Engineer: This site on ALG13, a UDP-N-acetylglucosamine transferase subunit from Panheteroptera, mixes greasy helical surfaces with charged side chains and polar loops. A binder has to cover the nonpolar parts without stranding polar groups away from water or a partner.

The target sequence is: MLLTTRKMENIFVTVGTTKFDTLIQSILDTRTLKVLKGFGCKKLKLQIGHGVFTPEDSMMEGVQISFYRFKDSIQQDLAEADLVISHAGAGSCLETLELEKPLLAVINEDLMNNHQFEVAKKLSDSKYLHYTTCGKLLETIQYIDFSSLRTYPKRDPKRFVKAIDCIMGFPT

The starting minibinder, 63 residues long, is: MTRRERKKLIARDYIIRNGIGLVNGDIKDPGDISPETRAELLEAIDNDDFDRAQEIVLSALLR

Predicted structure:
């Protein structure tokens, strides 16, 4: 069963510092935009990083599209978003989850680093986010249910810092 | 302090600052990463690839 009943007027797409033209192009596909419009999307902001493909500020399928490459921080754009669609960089995903935003992580299959997928999969298995690939993006968003996602748990900084120090070989 | 030890401290601060400390009750006991994973982590640190280092660490820690 498809269809969120929640309006997601502001959608933010981010690729961090990477080049992920395929994601940006997949988002701007007419069929994808129509699904986002069906979510209630009014504004779609694209943070495109080092991508070569440069979209235009425009109105497409009733959705206002804007873009930028870099800011000092993406936190304001995350905070204003009703839905975040992000490359699967662990920092981007966790920052989004800390702000309690619905998150669709998109795996870049061209990357040699498979740890992004491992992190995204573990977070998805725990029901904190959904993930997909560019090739399955349209299929995924047609039937996605963000209301089933769990709120990401609050951290214990001491435990996390100790775990980091152990893994990195610092004295404890 | 060796160059590697200094880079490890930089990587540690990077990982902690980027909100990674939000992974609470979902982390494993950090006891035993494989020698292969440790080598991969050190290579990322030597190359100043702190995003990759963060992802390696999180992959090892998350349940």
């Amino acid at each position: 069963m498809l269809l969120t009943t929640r309006k997601m007027e502001n959608i933010f797409v981010t690729v961090g510092t990477t080049k992920f033209d395929t994601l940006i192009q997949s988002i701007l596909d007419t069929r994808t935009l129509k699904v986002l419009k069906g979510f209630g999307c009014k504004k779609l902001k694209l943070q495109i990083g080092h991508g070569v493909f440069t979209p235009e500020d425009s109105m497409m399928e009733g959705v206002q599209i804007s873009f930028y490459r870099f800011k000092d921080s993406i936190q304001q754009d995350l905070a204003e978003a009703d839905l975040v669609i992000s490359h699967a960089g662990a920092g981007s995903c966790l920052e989004t989850l800390e702000l309690e935003k619905p998150l669709l992580a998109v795996i870049n299959e061209d990357l040699m680093n498979n740890h992004q997928f491992e992190v995204a999969k573990k977070l998805s298995d725990s029901k904190y986010l959904h993930y997909t690939t560019c090739g399955k993006l349209l299929e995924t968003i047609q039937y996605i249910d963000f209301s089933s996602l769990r709120t990401y748990p609050k951290r214990d900084p001491k435990r996390f810092v100790k775990a980091i120090d152990c893994i990195m070989g610092f004295p404890t | 302090m060796t160059r590697r030890e200094r880079k490890k401290l930089i990587a540690r601060d990077y990982i902690i600052r980027n909100g990674i400390g939000l992974v609470n009750g979902d982390i494993k006991d950090p006891g035993d990463i494989s020698p292969e994973t440790r080598a991969e982590l050190l290579e990322a640190i030597d190359n100043d690839d702190f995003d990759r280092a963060q992802e390696i660490v999180l992959s090892a820690l998350l349940r």

Analyst: The structures and outcomes here are all predictions, with no measured affinities behind them. The binder has three helices. Helix 1 lies against the target's C-terminal stretch, the following loop reaches target Y128 and R159, and helices 2 and 3 meet target H115. The starting design is our first running best.

Engineer: Binder R12, in helix 1, forms a salt bridge with target D165 and rests against F170. What does R12Y do?

Analyst: Predicted binding is weaker. The tyrosine touches target I164, M168 and F170 and hydrogen-bonds to D165, but the wider contact probably fails to repay the lost charge pairing.

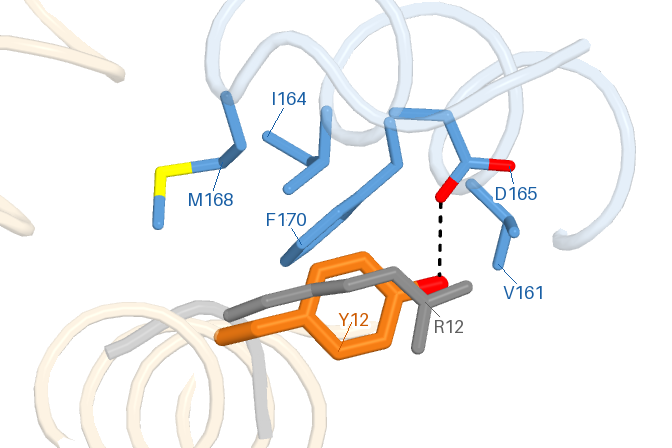
R12Y beside target I164, D165, M168 and F170, with the old side chain gray, the new one orange and target residues blue. These views use one predicted model apiece and draw its polar contacts as dashes; the text counts only contacts that most of the models share.

Engineer: What about G21Q with N24R, in the binder's loop? G21 grazes target R155 and D156, and N24 lies against D156.

Analyst: This mutant ranks lower. Q21 makes a backbone hydrogen bond to target R155, while R24 pairs with target E98 and lies along Y152 through R155. Repulsion from R155 may contribute, as may the lost hydrogen bonds to target Y128 and Q116.

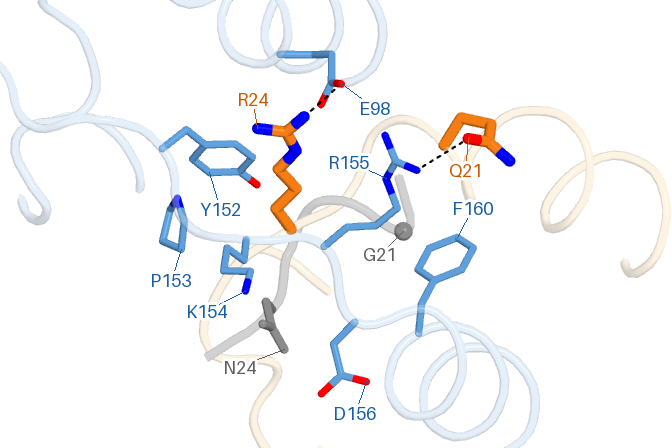
G21Q and N24R with target E98 and Y152 through D156.

Engineer: Binder I16, in helix 1, touches target V161, and binder D26, in the loop, hydrogen-bonds to target Y128. How do I16F and D26K fare?

Analyst: The pair is predicted to bind worse. F16 adds contact with target F160, but K26 finds no steady partner. Losing the hold on Y128 is a plausible cost, though neither mutation is isolated.

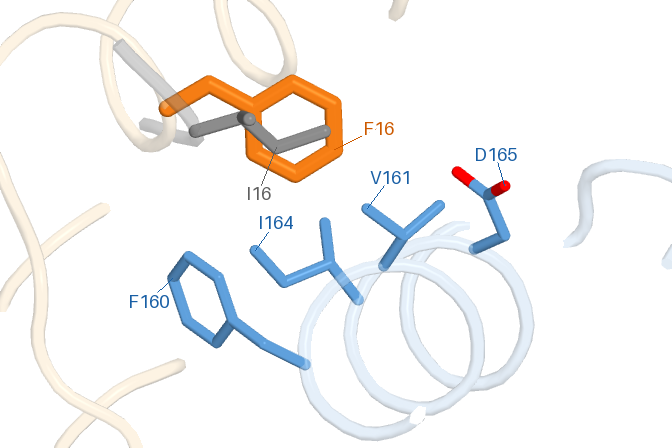
I16F near target F160, V161 and I164.

Engineer: Next come I20W, K28R and L61F. In the binder's loop, I20 touches target L94 and F160, and K28 sits near the like charge of target K122. L61, in helix 3, meets target F160, A163 and I167.

Analyst: Together they rank lower. W20 trades its nonpolar partners for target G91, R28 makes no lasting contact, and F61 adds target I164. The tryptophan may be too bulky to sit where isoleucine does.

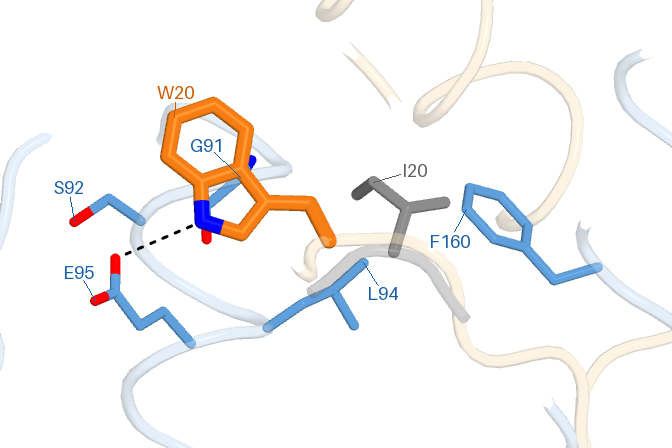
I20W with target G91, L94 and F160.

Engineer: And I20G with E55D? That removes the side chain touching target L94 and F160, and shortens a helix 3 acid that hydrogen-bonds to target Q116 and the backbone of A90.

Analyst: Predicted binding is stronger, and this becomes the running best. G20 makes a backbone hydrogen bond to target R155, D55 keeps the glutamate's hydrogen bonds, and binder D51 gains one to target T17. Glycine may let the loop settle, or the shorter acid may seat helix 3 better.

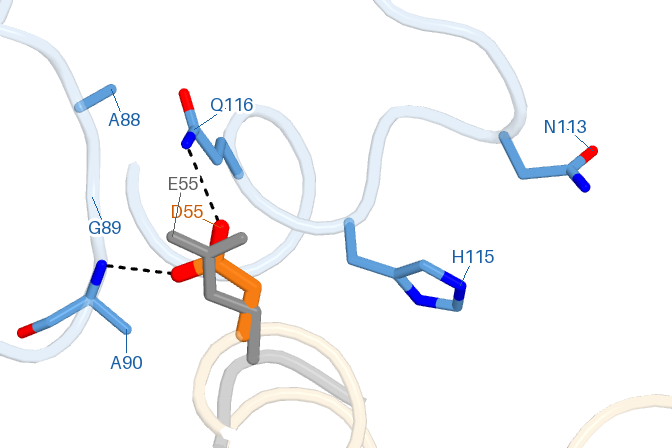
E55D with target A90, H115 and Q116.

Engineer: On that design, consider G19A, G20S and R52E. G19, ending helix 1, brushes target L94 and F160, G20 has its bond to R155, and R52, in helix 3, skims target N113 and H115.

Analyst: The mutant ranks lower. All three new residues make only glancing contact, and the R155 bond disappears. That fits a preference for glycine at binder position 20, without proving it.

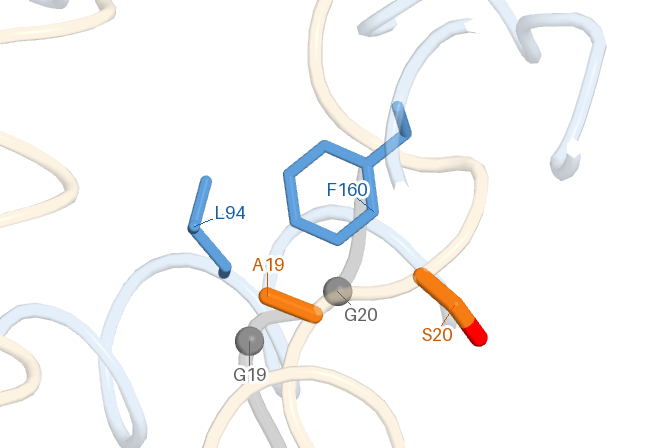
G19A and G20S near target L94 and F160, with the old binder laid onto the new pose.

Engineer: Binder N18, in helix 1, hardly reaches target G91, while loop residue L22 rests on target L94 and F160. What follows from N18Q and L22E?

Analyst: Predicted binding is about the same, so neither is kept. Q18 grazes target E95, and E22 makes a backbone hydrogen bond to target Y152, which perhaps offsets the lost leucine packing.

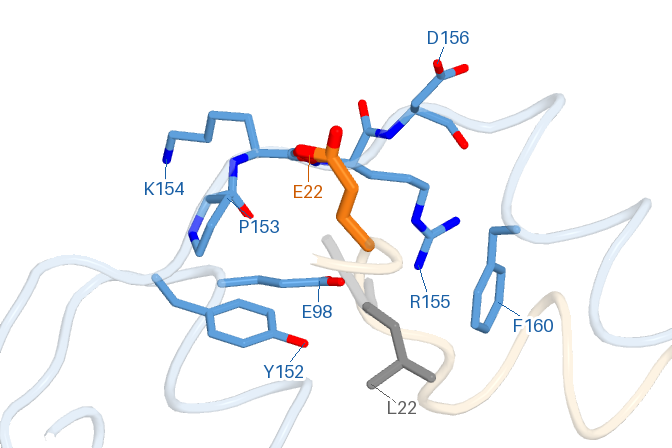
L22E with target Y152, R155 and F160.

Engineer: Take I15V, G20D and E40L. I15, in helix 1, touches target I164 and M168, G20 bonds to R155, and E40, in helix 2, hydrogen-bonds to target N113 and H115.

Analyst: These are predicted to bind worse. V15 loses M168, L40 scarcely reaches the glutamate's partners, and D20 gives up the R155 bond and sits near target E98. Repulsion between those acids is one possible cause.

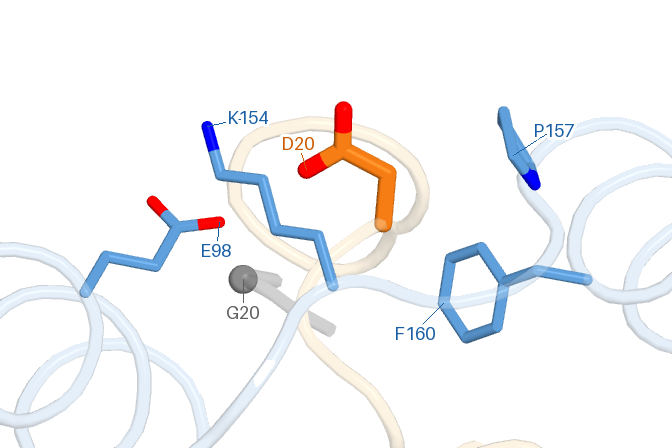
G20D near target E98, K154 and F160, with the old binder laid onto the new pose.

Engineer: What about N24E alone? Binder N24 now touches target D156 and R159, with a backbone hydrogen bond to the latter.

Analyst: The ranking hardly moves, and N24 stays. The glutamate forms a salt bridge with target R150 and a hydrogen bond to Y128, apparently an even trade for the old contacts.

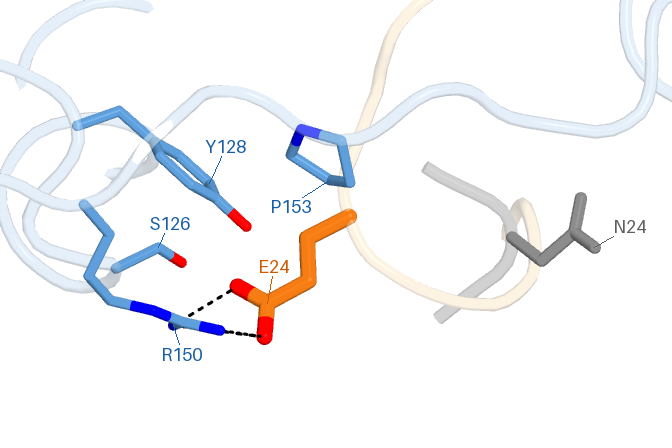
N24E with target Y128, R150 and P153, with the old binder laid onto the new pose.

Engineer: Its loop neighbor V23 lies against target Y152 and P153. What happens with V23P?

Analyst: It ranks higher and joins the running best. Proline keeps those partners and adds target Y128, while binder D26 regains its hydrogen bond to Y128 and binder I27 reaches target F160. The ring restricts the backbone, which probably favors a loop shape suited to this surface, even though G20 loses its R155 bond.

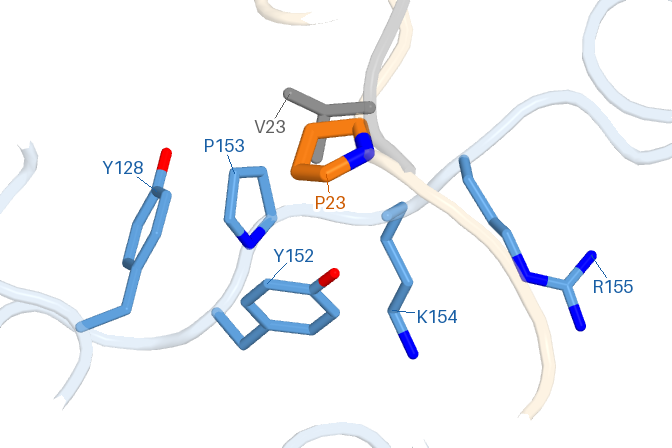
V23P beside target Y128, Y152 and P153.

Engineer: Now G19I, L22R and L61M. Binder G19 only skims target G91, L94, E95 and E98. L22 touches target L94 and F160, and L61 touches target F160, A163 and I167.

Analyst: Predicted binding is weaker. I19 meets L94, R22 leaves F160 and forms a salt bridge with E98, and M61 adds target I164. The loop also loses contacts with target Y128, Y152 and R159, so a disturbed loop fit may be responsible.

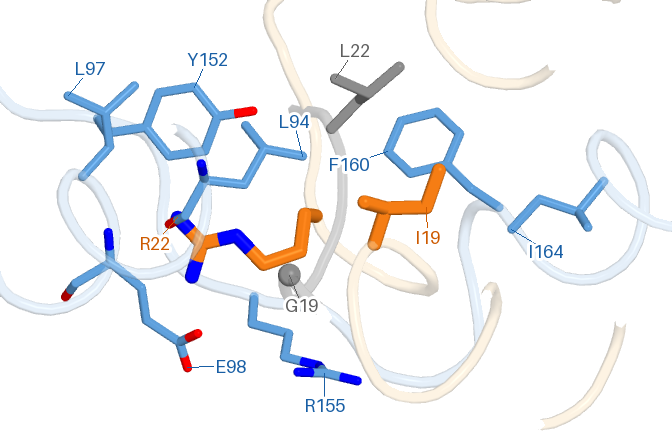
G19I and L22R with target L94, E98 and F160.

Engineer: And G19I by itself, replacing that same lightly touching glycine?

Analyst: This mutant is predicted to bind better and becomes the running best. I19 sits against target L94 and F160, probably filling spare nonpolar space, and makes a backbone hydrogen bond to R155. Binder L22 gains a backbone-to-backbone bond with target D156. The previous setback therefore points to L22R, L61M or both.

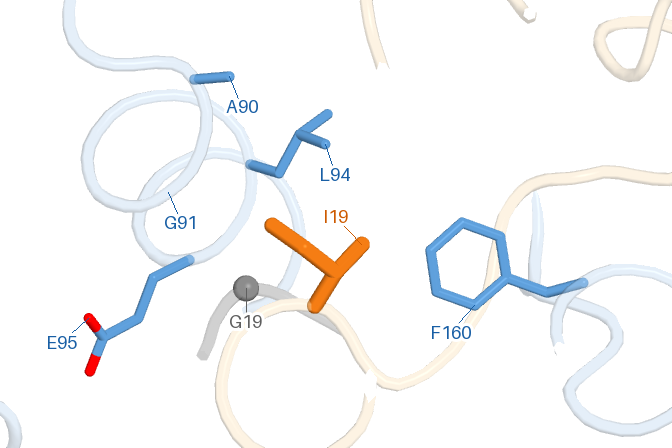
G19I with target G91, L94 and F160.

Engineer: Binder N24 touches target D156 and hydrogen-bonds to R159. Does N24T matter?

Analyst: Predicted binding is essentially unchanged, so it is not carried forward. Threonine still touches R159 and hydrogen-bonds to D156 instead, seemingly an equivalent arrangement.

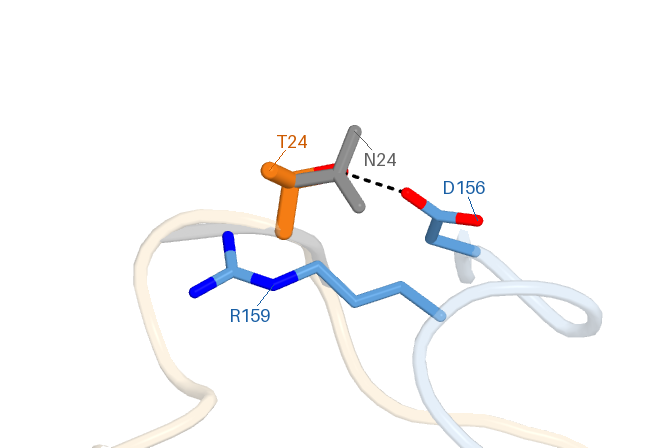
N24T beside target D156 and R159.

Engineer: How about L9M, G21L and L22D? L9, in helix 1, touches target F170. G21 brushes target R155 through P157 and F160, and L22 rests on F160 and bonds to the backbone of D156.

Analyst: That mutant ranks far lower. M9 keeps F170, L21 reaches target L94, Y152 and K154, and D22 swaps its contacts for a salt bridge with target R159. Added bulk at 21 and lost packing at 22 may together unseat the loop. Charge alone is a doubtful explanation, since the earlier mutant containing L22E holds level.

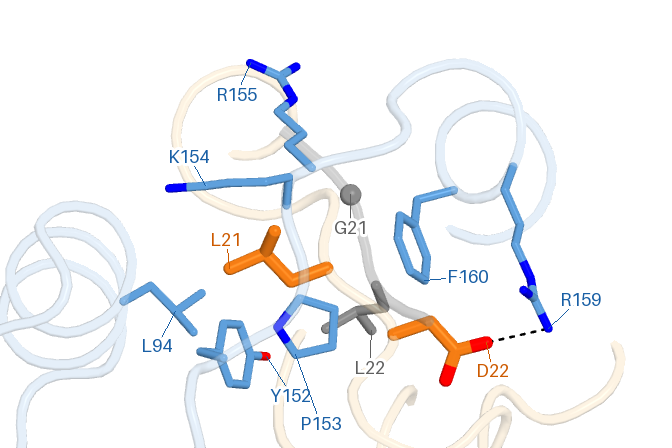
G21L and L22D with target L94, Y152, R159 and F160, with the old binder laid onto the new pose.

Engineer: Consider N24E, D26L and L62M. N24 hydrogen-bonds to target R159, D26 now only grazes target Y152, and L62, in helix 3, lightly touches target V119, K122 and L123.

Analyst: Predicted binding is stronger, and all three enter the running best. E24 forms a salt bridge with R159 despite the nearby target D156, L26 rests on target Y128, and M62 settles against V119 and K122. N24E alone makes little difference on an earlier design, which suggests the new packing helps, but its partners differ here, so the credit stays shared.

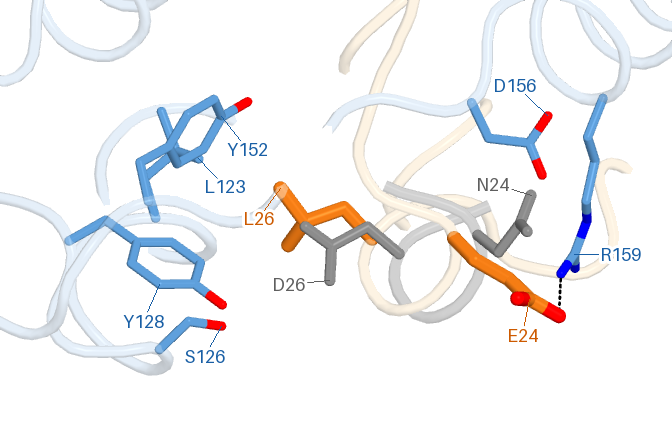
N24E and D26L with target Y128, D156 and R159.

Engineer: What of E24Q, D55A and S59D? E24 pairs with target R159. In helix 3, D55 hydrogen-bonds to target A90 and Q116, and S59 to target H115.

Analyst: They are predicted to bind far worse, and the pose shifts. Q24 has a backbone hydrogen bond to R159 but no salt bridge, and neither A55 nor D59 holds steady contact. Losing the polar anchors of helix 3 is a likely cause, although the effects cannot be separated.

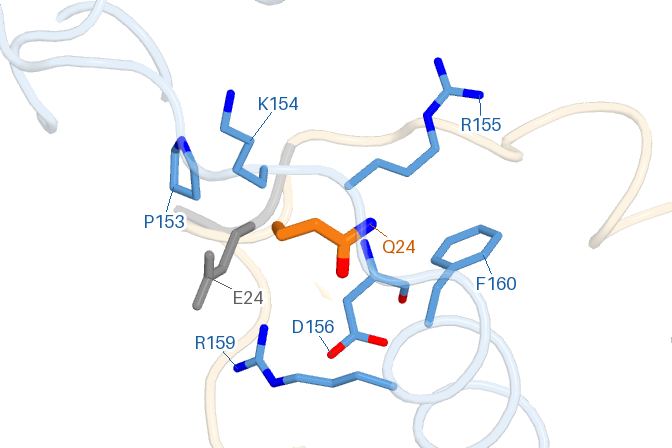
E24Q near target R155, D156 and R159, with the old binder laid onto the new pose.

Engineer: Binder E40 still hydrogen-bonds to target N113 and H115. What does E40L do alone?

Analyst: It ranks about level, so E40 stays. Leucine touches N113 without those hydrogen bonds, and binder S59 switches its bond from H115 to target E118. The glutamate's bonds appear dispensable.

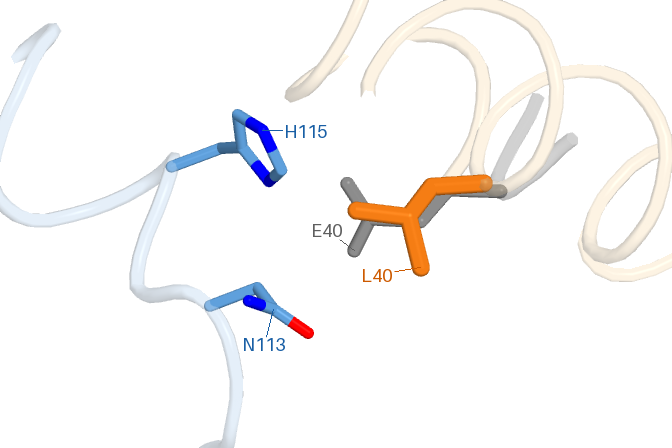
E40L beside target N113 and H115.

Engineer: Then L26F, R52V and S59F? L26 rests on target Y128, R52 skims target M112, N113 and H115, and S59 bonds to H115.

Analyst: Predicted binding is weaker. F26 spreads onto target Y152 and P153, V52 has no steady partner, and F59 touches target H115 and E118, with a backbone hydrogen bond to K122. The rings may not compensate for lost hydrogen bonds to H115 and N113, or for binder L22 leaving target L94.

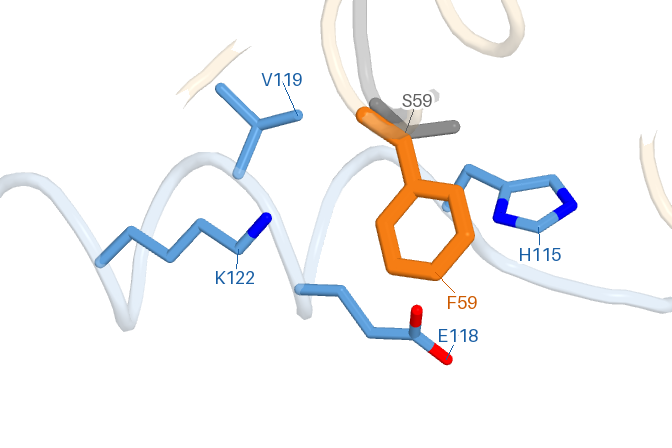
S59F with target H115, E118 and K122.

Engineer: And T37D with E40L, both in helix 2? T37 has no consistent target contact, while E40 bonds to target N113 and H115.

Analyst: There is no clear change in rank, and the running best stands. D37 hydrogen-bonds to H115 and L40 touches N113, but binder S59 loses its H115 bond, so the histidine may simply be exchanging partners.

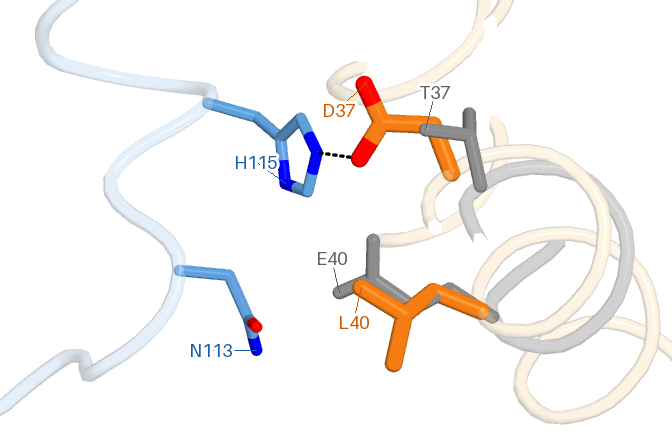
T37D and E40L with target N113 and H115.

Engineer: Which design comes out best overall?

Analyst: The one carrying G19I, I20G, V23P, N24E, D26L, E55D and L62M. It ranks far higher than the start, and its interface is predicted with confidence.

Its sequence is: MTRRERKKLIARDYIIRNIGGLPEGLIKDPGDISPETRAELLEAIDNDDFDRAQDIVLSALMR

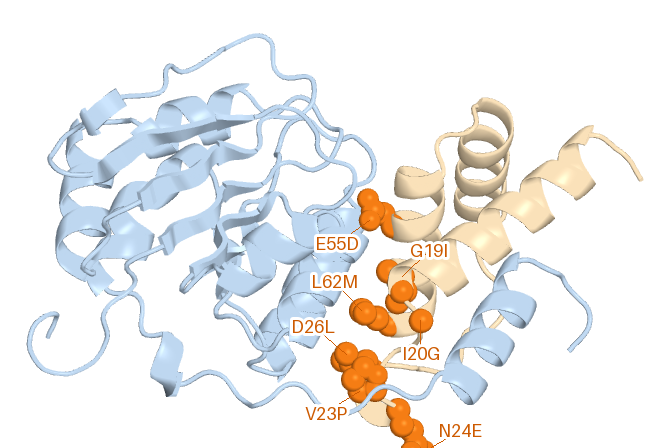
The whole final complex, with the target pale blue, the binder pale orange and side chains that differ from the start as orange spheres.

Engineer: So what does this target want from a binder?

Analyst: The predictions favor aliphatic cover around target F160 and L94. Binder I19 and L22 touch both, I15, I27, L58 and L61 also meet F160, and P30, I33, V57 and L61 cover target I167. Isoleucine at binder position 19 and proline at 23 have the clearest support, because each helps as a single mutation. Glycine at 20, leucine at 26 against target Y128, and methionine at 62 against target V119 and K122 are favored only as parts of combinations.

Around that core, the predictions favor matched polar groups: binder R12 with target D165, binder D55 with target A90 and Q116, and a small hydrogen-bonding residue at binder position 59 near target H115. Binder E24 pairs with target R159, though positions 24 and 40 both tolerate some substitution.

They disfavor trading the R12 salt bridge for tyrosine. Less certainly, since these mutations come in groups, they disfavor adding side chains at binder positions 20 and 21, putting arginine or aspartate at 22, replacing leucine at 61, and stripping the hydrogen bonds from 55 and 59. A new salt bridge or a larger ring does not by itself improve predicted binding, so each should be weighed against the contacts it displaces.